Editing a nanobody against a DUF447 domain-containing protein

The starting design is a 121-residue nanobody, modelled against the strands and loops of a DUF447 domain-containing protein from unclassified Candidatus Bathyarchaeota. All structures and outcomes here come from computation, with nothing measured.

Target sequence: MKLEDLGFSESTYGEVILTVSLGDAVNSAPMGILLHGGCRLRLKVYRTGKTYELIVEGAEDCVLNVTSDPLLFYNAIFKKDELSYCPAELVSSPRIRGCDAYVECFIRGLTHHESYISVLLEPVLVEAPDRTVRVYSRVGPAIIEALISYTRLSSSKEPRERERLMRKIRIFREIVYHSSRNPAFREVADDVLRRSERMLASRNTSPDKKGYYVDV

Starting nanobody: QVQLVESGGGLVQAGGSLRLSCAASGFTVSDYVMHWYRQAPGKEREWVAAITAGDGRTHYADSVKGRFTISRDNAKNTVYLQMNSLKPEDTAVYYCNVKEKSPYGRSNSYWGQGTQVTVSS

Structure prediction before any mutation:
């Protein structure tokens, strides 16, 4: 099974929970992952976290835990002791029990930057019992939320609500830009914003056509 | 104390076969995941094959699938790498490795000294 079959790409971050161990220490944290050179993976690890400490102190491997369960992501940040672990197949770092797929990796190299290190990973095992599993991506949900906000804007007449919806659309566009360099996704996010701005700029508001454009 | 000693390397013609051995002491090979790695001159060390604890499931790098077979003999506390259909690209120093799994123990890595394999055209 190839990394692309799990939805990893060179242009759009896949969101996973990364587990790293060294000696008796273990840490799990959410991370954004990019495909690198078709067969490797890379990520940014900021210098302020426990994952960074374990890696620079000499951790040799890690596990990418593939899941869309938001409670596992929450626990990886705020309730780490509630994560349940099981042994990995090939590496020393453990798996988080109950994820949909696992990528077991060796840590191959570090490139130092001012605020983070860029970590290069070599996958040695991809285990995905359900071939429909994909890494979580923020791009899809952000575009869908922007579209929902646009349709609500078209039926809203209250100025504060329209301003709130415009702020949401701008935030979702920013999320698309942060999460992906793919021009197709960026152009869609831009178009939603342009259409929203045009709608808001119309001084000759619809002649009370409530519902007329709602089903867009 | 943990010790791994590789043997069985040598010079072989392309298309030939070799069997590498990794004699282990200080631990029981069937209790851990055992690995073979290789390193060619000027290249990074490359993972080759693994055999899991207990039931002995085997895994291989794509470059060696169908040509190499990892196995173990628990009575001799030894891991093997049968290498068939050897290519010049297989020329490297081959290393045996054991990794302790977390959370069931220390996350440590132990290496043998390596055995040279040279495949001539």
């Amino acid at each position: 099974m190839k990394l692309e079959d799990l939805g990893f790409s060179e242009s759009t971050y896949g969101e996973v929970i990364l587990t790293v161990s060294l000696g008796d220490a273990v840490n799990s944290a959410p991370m954004g992952i990019l495909l690198h050179g078709g067969c490797r993976l890379r990520l940014k690890v900021y210098r302020t976290g426990k994952t960074y400490e374990l890696i620079v102190e000499g951790a040799e491997d890690c596990v990418l835990n593939v899941t869309s369960d938001p409670l596992l992501f929450y626990n990886a940040i705020f309730k780490k002791d509630e994560l349940s672990y099981c042994p990995a197949e090939l590496v020393s770092s453990p798996r988080i029990r109950g994820c949909d797929a696992y990528v077991e990796c060796f840590i191959r190299g570090l490139t130092h930057h001012e605020s983070y290190i860029s970590v290069l990973l070599e996958p040695v095992l991809v285990e995905a019992p359900d071939r429909t599993v994909r890494v979580y991506s923020r791009v899809g949900p952000a575009i869908i939320e922007a579209l929902i906000s646009y349709t609500r804007l078209s039926s809203s007449k209250e100025p504060r609500e329209r301003e709130r919806l415009m702020r949401k659309i701008r935030i979702f566009r920013e999320i698309v830009y942060h999460s992906s360099r793919n021009p197709a996704f960026r152009e869609v996010a831009d178009d939603v914003l342009r259409r929203s701005e045009r709608m808001l700029a119309s001084r000759n508001t619809s002649p009370d056509k409530k519902g007329y454009y709602v089903d867009v | 104390q943990v010790q791994l000693v590789e043997s069985g390397g040598g010079l072989v013609q392309a298309g030939g076969s070799l069997r590498l051995s990794c004699a282990a002491s200080g631990f029981t090979v069937s209790d851990y995941v055992m690995h073979w790695y290789r390193q060619a001159p000027g290249k990074e060390r490359e993972w080759v094959a693994a055999i899991t604890a207990g039931d002995g499931r085997t895994h291989y790098a794509d470059s060696v699938k169908g040509r190499f077979t990892i196995s173990r003999d628990n009575a001799k506390n030894t891991v093997y790498l049968q290498m068939n259909s050897l290519k010049p690209e297989d020329t490297a120093v081959y290393y045996c490795n054991v990794k302790e799994k977390s959370p069931y123990g220390r996350s440590n890595s132990y290496w043998g000294q390596g055995t040279q394999v040279t495949v001539s055209s």

Residues are numbered sequentially along each chain, without an antibody numbering scheme. The nanobody's Val33, His35, Thr52, Arg57 and His59 gather around Glu89 and Leu90 in a target loop. Its framework contributes Tyr37 and Trp47, which rest against target Phe106, and Glu44, which pairs with target Arg40. CDR3 reaches across the target's Glu60, Ser92 and Pro87 and the stretch from Ser21 to Gly23. Each candidate is compared with the parent sequence, meaning the best design up to that point.

How does R57K/K99T affect binding to the target? Predicted binding suffers. In the parent sequence, CDR2 Arg57 forms a salt bridge with target Glu89, while CDR3 Lys99 pairs with target Glu60 and lies against Phe106. The candidate has no reliable pose. Shorter reach at 57 or lost charge at 99 could be responsible, but the two cannot be separated.

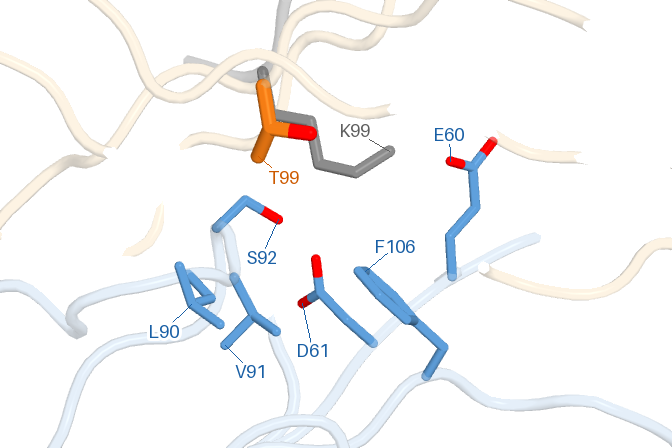
K99T near target Glu60, Asp61 and Phe106, with the old side chain gray, the new one orange and target residues blue. Throughout, dashed lines are the polar contacts of just the one model drawn; only those that persist from model to model count as bonds in the text.

Is it correct to say that K101I/S109N outperforms the parent sequence? No, it is predicted to underperform. In CDR3, Lys101 hydrogen-bonds to the backbone of target Ala88, and Ser109 to target Glu60. Isoleucine has no side-chain donor, and asparagine may fit poorly where serine sits, though the candidate's placement is too uncertain to confirm either idea.

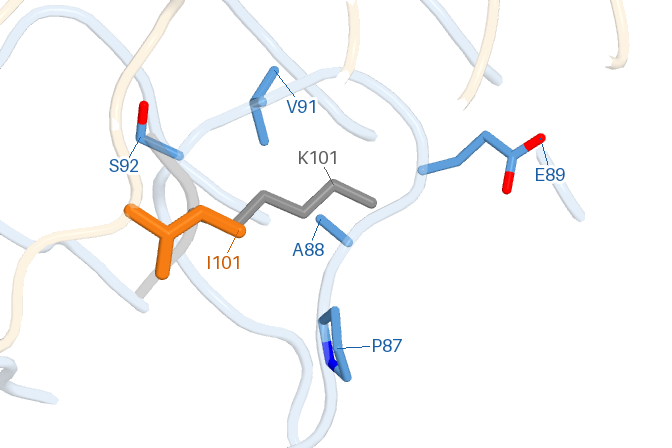
K101I laid onto the parent's pose, near target Pro87, Ala88 and Glu89.

Does R57Q retain less affinity than the parent sequence? Yes, it is expected to retain less. Glutamine remains polar but cannot reproduce the salt bridge from this CDR2 arginine to target Glu89, and no dependable pose emerges. As a lone edit, it suggests that the charge pair matters.

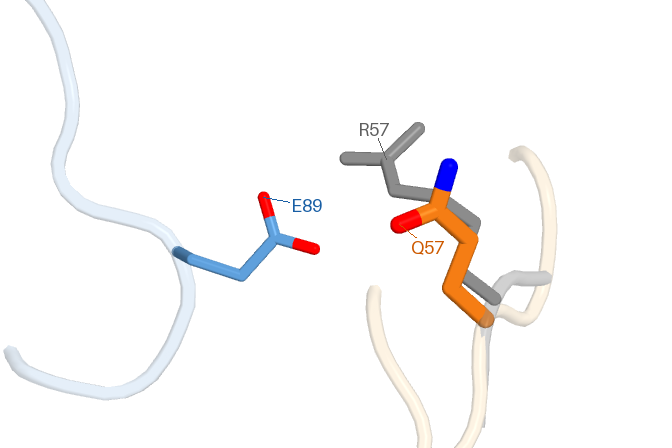
R57Q beside target Glu89.

What effect does H59R/G105R have? Modelled binding weakens. CDR2 His59 hydrogen-bonds to target Glu89 and rests on Leu90, while CDR3 Gly105 only grazes target Gly23. Arginines might crowd the first site or restrict the loop at the second, but the candidate cannot be placed with confidence.

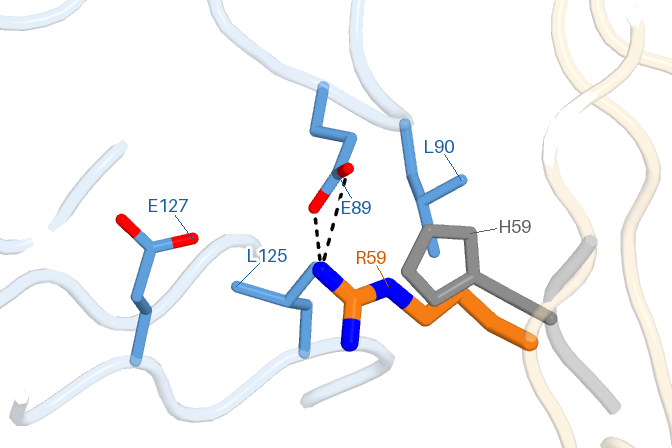
H59R near target Glu89, Leu90 and Leu125.

Does K99R/K101H/S102A outperform the parent sequence? Yes, it is predicted to bind better, and these CDR3 edits carry forward. Arg99 forms a salt bridge with target Asp61, where lysine pairs with Glu60, and stays against Phe106. His101 keeps the backbone contact at target Ala88 and adds packing against Pro87. Ala102, like serine, makes a backbone hydrogen bond with target Ser92 and touches Pro94. Arginine's broad charged group and histidine's ring are plausible contributors, but no edit is isolated.

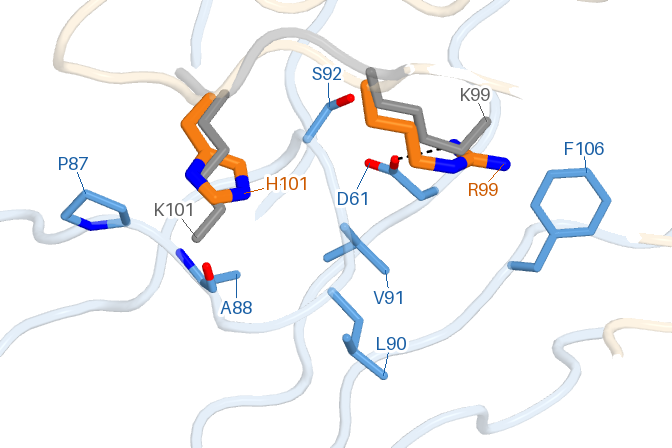
K99R and K101H among target Asp61, Pro87, Ala88 and Phe106.

Does R99Q leave the nanobody with less affinity? Yes, predicted affinity falls steeply. Arg99 offers both a charge for target Asp61 and a long side chain to lay against Phe106. Glutamine is neutral and shorter, and the candidate finds no convincing pose, which points to a need for positive charge beside this acidic patch.

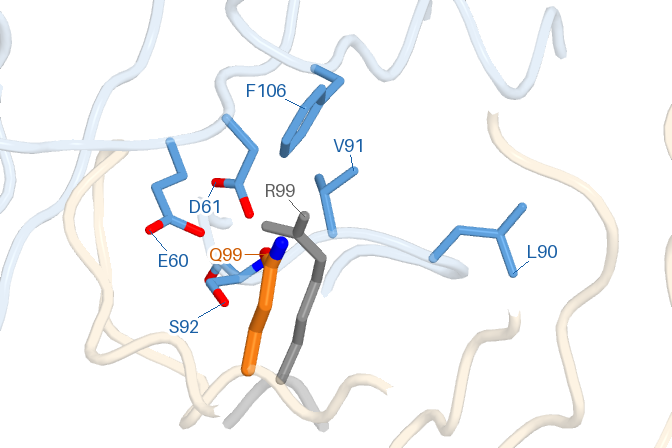
R99Q laid onto the parent's pose, near target Glu60, Asp61 and Phe106.

How does N108Y change binding? Computed binding suffers greatly. CDR3 Asn108 only brushes target Gly23 and Ser92, so its contacts do not explain so large a drop. Tyrosine might disturb the loop's shape in this sequence, but there is no trustworthy pose to check.

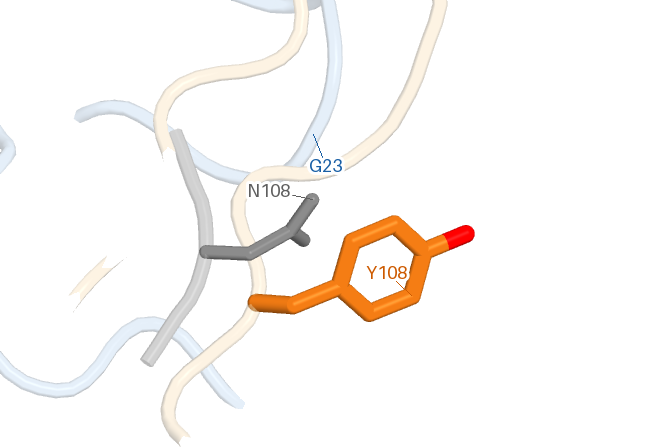
N108Y laid onto the parent's pose, near target Gly23.

Is it fair to say that T52W/R57S binds better than the parent sequence? No, it is predicted to do far worse. Both CDR2 positions meet target Glu89, Thr52 through packing and Arg57 through its salt bridge. Serine removes the charge and tryptophan adds considerable bulk, and either could account for the lack of a settled pose.

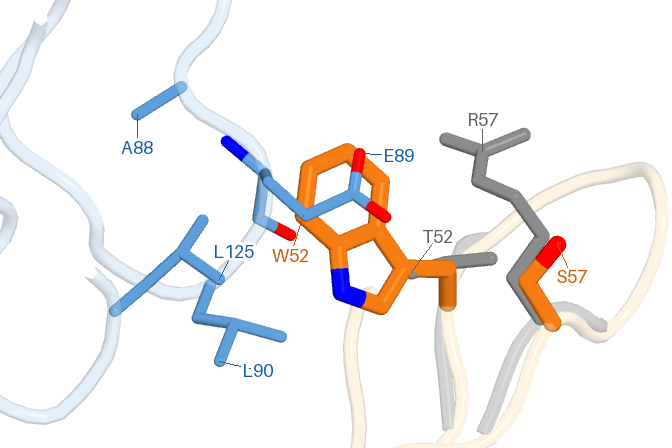
T52W and R57S laid onto the parent's pose, near target Glu89 and Leu90.

Does R57A/Y104F/S107T retain less affinity than the parent sequence? Yes, much less is predicted, and its placement is uncertain. Alanine cannot pair with target Glu89. In the parent's CDR3, Tyr104 leans on target Pro87, while Ser107 hydrogen-bonds to target Ser21 and the Gly23 backbone and fits against Leu22. Phenylalanine keeps the ring and threonine the hydroxyl, so the lost charge is a natural suspect, although threonine's extra methyl could also crowd its site.

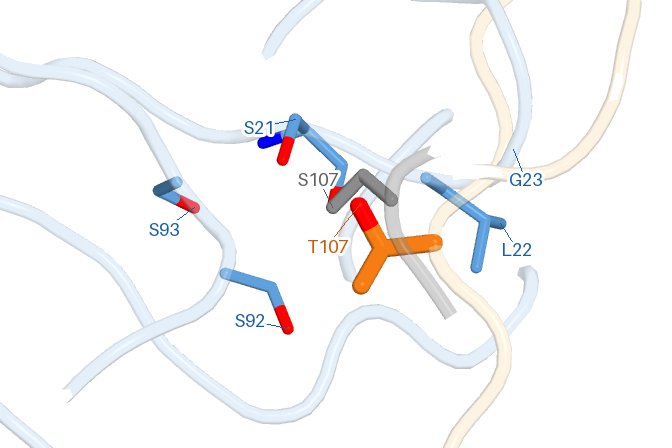
S107T laid onto the parent's pose, near target Ser21, Leu22 and Gly23.

What does R57L/Y104F/S107K do to binding? Predicted binding deteriorates sharply. The same parent contacts are at stake: leucine offers no charge to target Glu89, and a long lysine replaces the small serine beside target Ser21. Without a reliable pose or a separate test of Y104F, the loss cannot be divided among the edits.

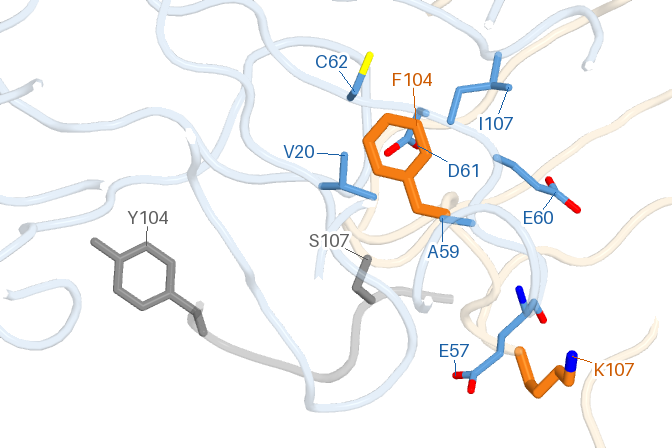
S107K and Y104F laid onto the parent's pose, with target Val20, Glu57, Glu60 and Asp61.

Does P103V outperform the parent sequence? Yes, modelled binding improves, and the edit is kept. In the current parent, CDR3 Pro103 touches target Tyr85. Valine retains that contact and also meets Cys86, Pro87 and Pro94, while the nanobody's Arg106 settles against target Gly23 and Asp24. A branched nonpolar side chain appears to suit this proline-rich patch, and releasing proline's backbone constraint may help as well.

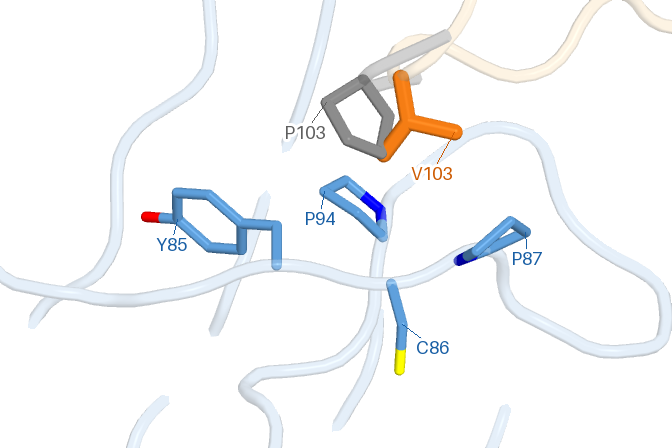
P103V beside target Tyr85, Cys86, Pro87 and Pro94.

Does R99K/H101L/V103A hold the target less tightly than the parent sequence? Yes, it is expected to hold far less tightly. Arg99 now bridges both target Glu60 and Asp61, His101 rests on target Pro87, and Val103 covers the neighbouring patch. The candidate has no dependable pose. Lysine may span the two acids less well, leucine lacks histidine's ring, and alanine offers less surface, so keeping the charge at 99 is insufficient in this combination.

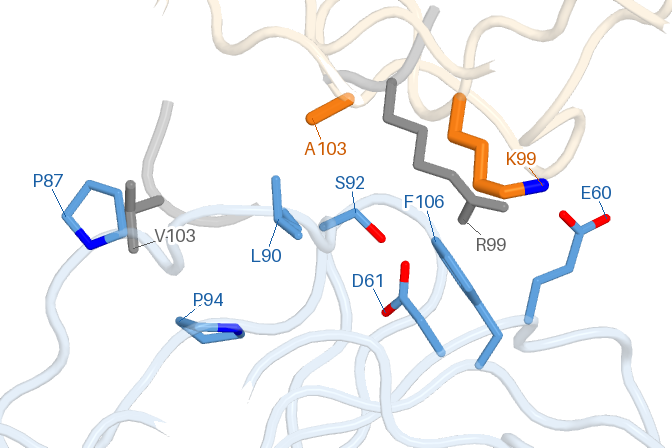
R99K and V103A with target Glu60, Asp61, Pro87 and Pro94.

How does E100G/N108F affect binding? Predicted binding improves, and both CDR3 edits join the parent sequence. Gly100 keeps glutamate's backbone hydrogen bond to target Ser92, and Phe108 makes one through its own backbone, where asparagine only skims that residue. The nanobody's Ser107 gains a hydrogen bond to the target Gly23 backbone but loses packing against Ser21 and Leu22. The benefit may therefore lie in loop shape. Since N108Y alone fares so poorly, an aromatic ring is no sufficient explanation: Gly100, the intervening P103V or the absent hydroxyl could make the difference.

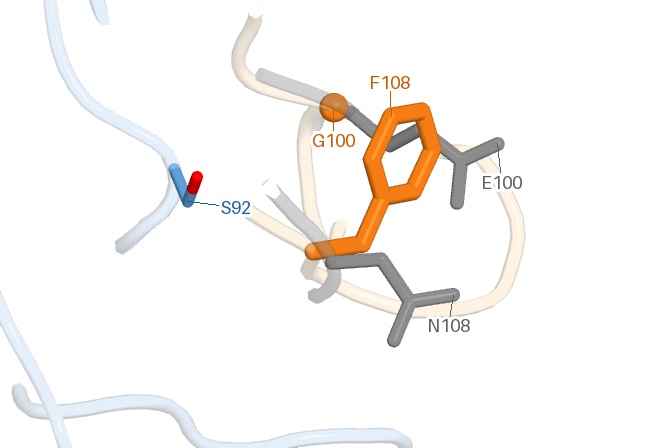
E100G and N108F beside target Ser92.

Is it correct to say that S107L outperforms the parent sequence? No, its computed binding is weaker. Ser107 hydrogen-bonds to target Ser21 and Gly23, whereas leucine makes no lasting target contact, and the nanobody's Arg106 also loses touch with Gly23. This site seems to prefer a small polar side chain.

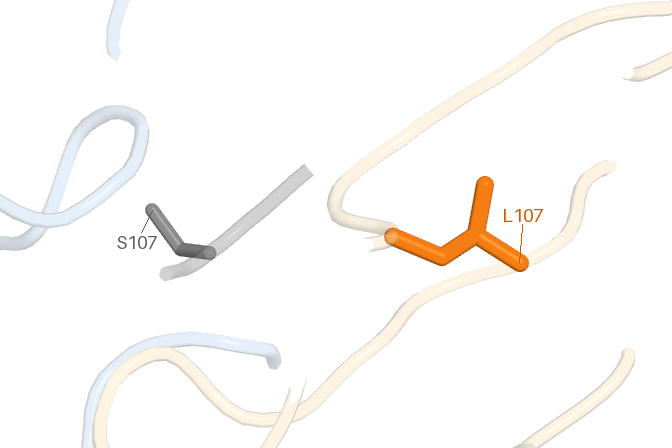
S107L with the parent laid onto the candidate's pose and no target residue near enough to draw.

Does R99T/S107Y/S109F retain less affinity than the parent sequence? Yes, it is predicted to retain far less. Thr99 touches target Val91 and Ser92 in place of arginine's salt bridges and Phe106 contact. Tyr107 trades serine's hydrogen bonds for packing against target Gly23 and Ser92, and Phe109 lies against target Glu60 without serine's hydrogen bond. Val103 also loses target Cys86, and Arg106 loses target Gly23. Packing appears to be a poor substitute for these polar contacts taken together.

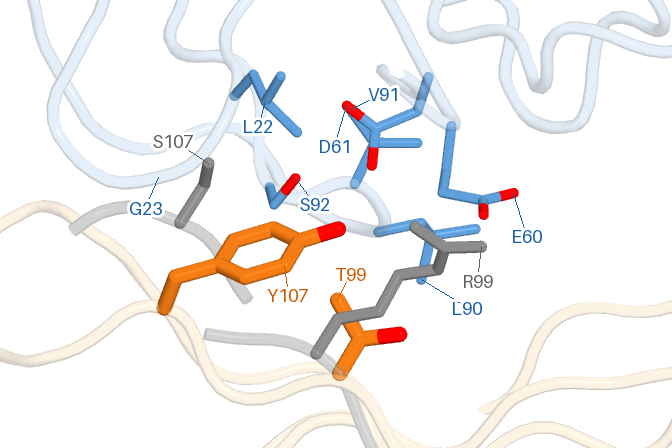
R99T and S107Y among target Gly23, Glu60, Asp61, Val91 and Ser92.

The best design overall carries K99R/E100G/K101H/S102A/P103V/N108F, all in CDR3. It is predicted to bind far better than the start, with moderate confidence in the modelled interface.

Final nanobody: QVQLVESGGGLVQAGGSLRLSCAASGFTVSDYVMHWYRQAPGKEREWVAAITAGDGRTHYADSVKGRFTISRDNAKNTVYLQMNSLKPEDTAVYYCNVRGHAVYGRSFSYWGQGTQVTVSS

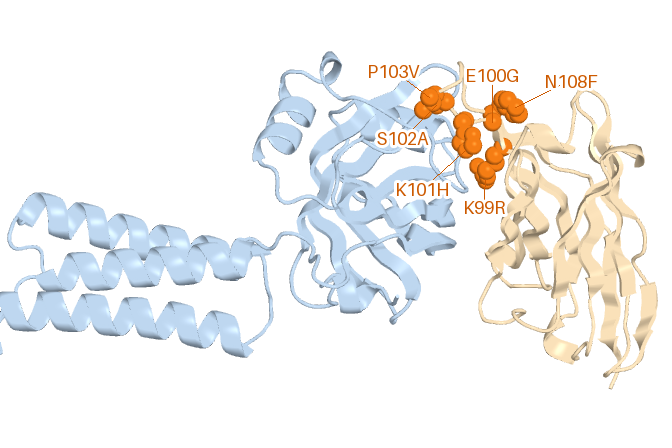
The whole final complex, with the target pale blue, the nanobody pale orange and side chains that differ from the start as orange spheres.

The predictions favor a binder that meets the target's acids with arginines: Arg57 for Glu89, and Arg99 for Glu60 and Asp61. They also favor nonpolar Val103 against target Pro87 and Pro94, and small, polar Ser107 beside target Ser21 and Gly23. His101 on target Pro87, Ser109 at target Glu60, and the backbone bonds from Gly100, Ala102 and Phe108 to target Ser92 have support only from combined edits. The nanobody's Val33, His35, Tyr37 and Trp47 cover the hydrophobic target residues Leu90, Phe106 and Val124, and its Glu44 pairs with target Arg40 and Arg108, although these positions are untested. The predictions argue against removing the charge at 57 or 99, placing bulky side chains at 107, and assuming that similar residues at 108 behave alike in different loop sequences.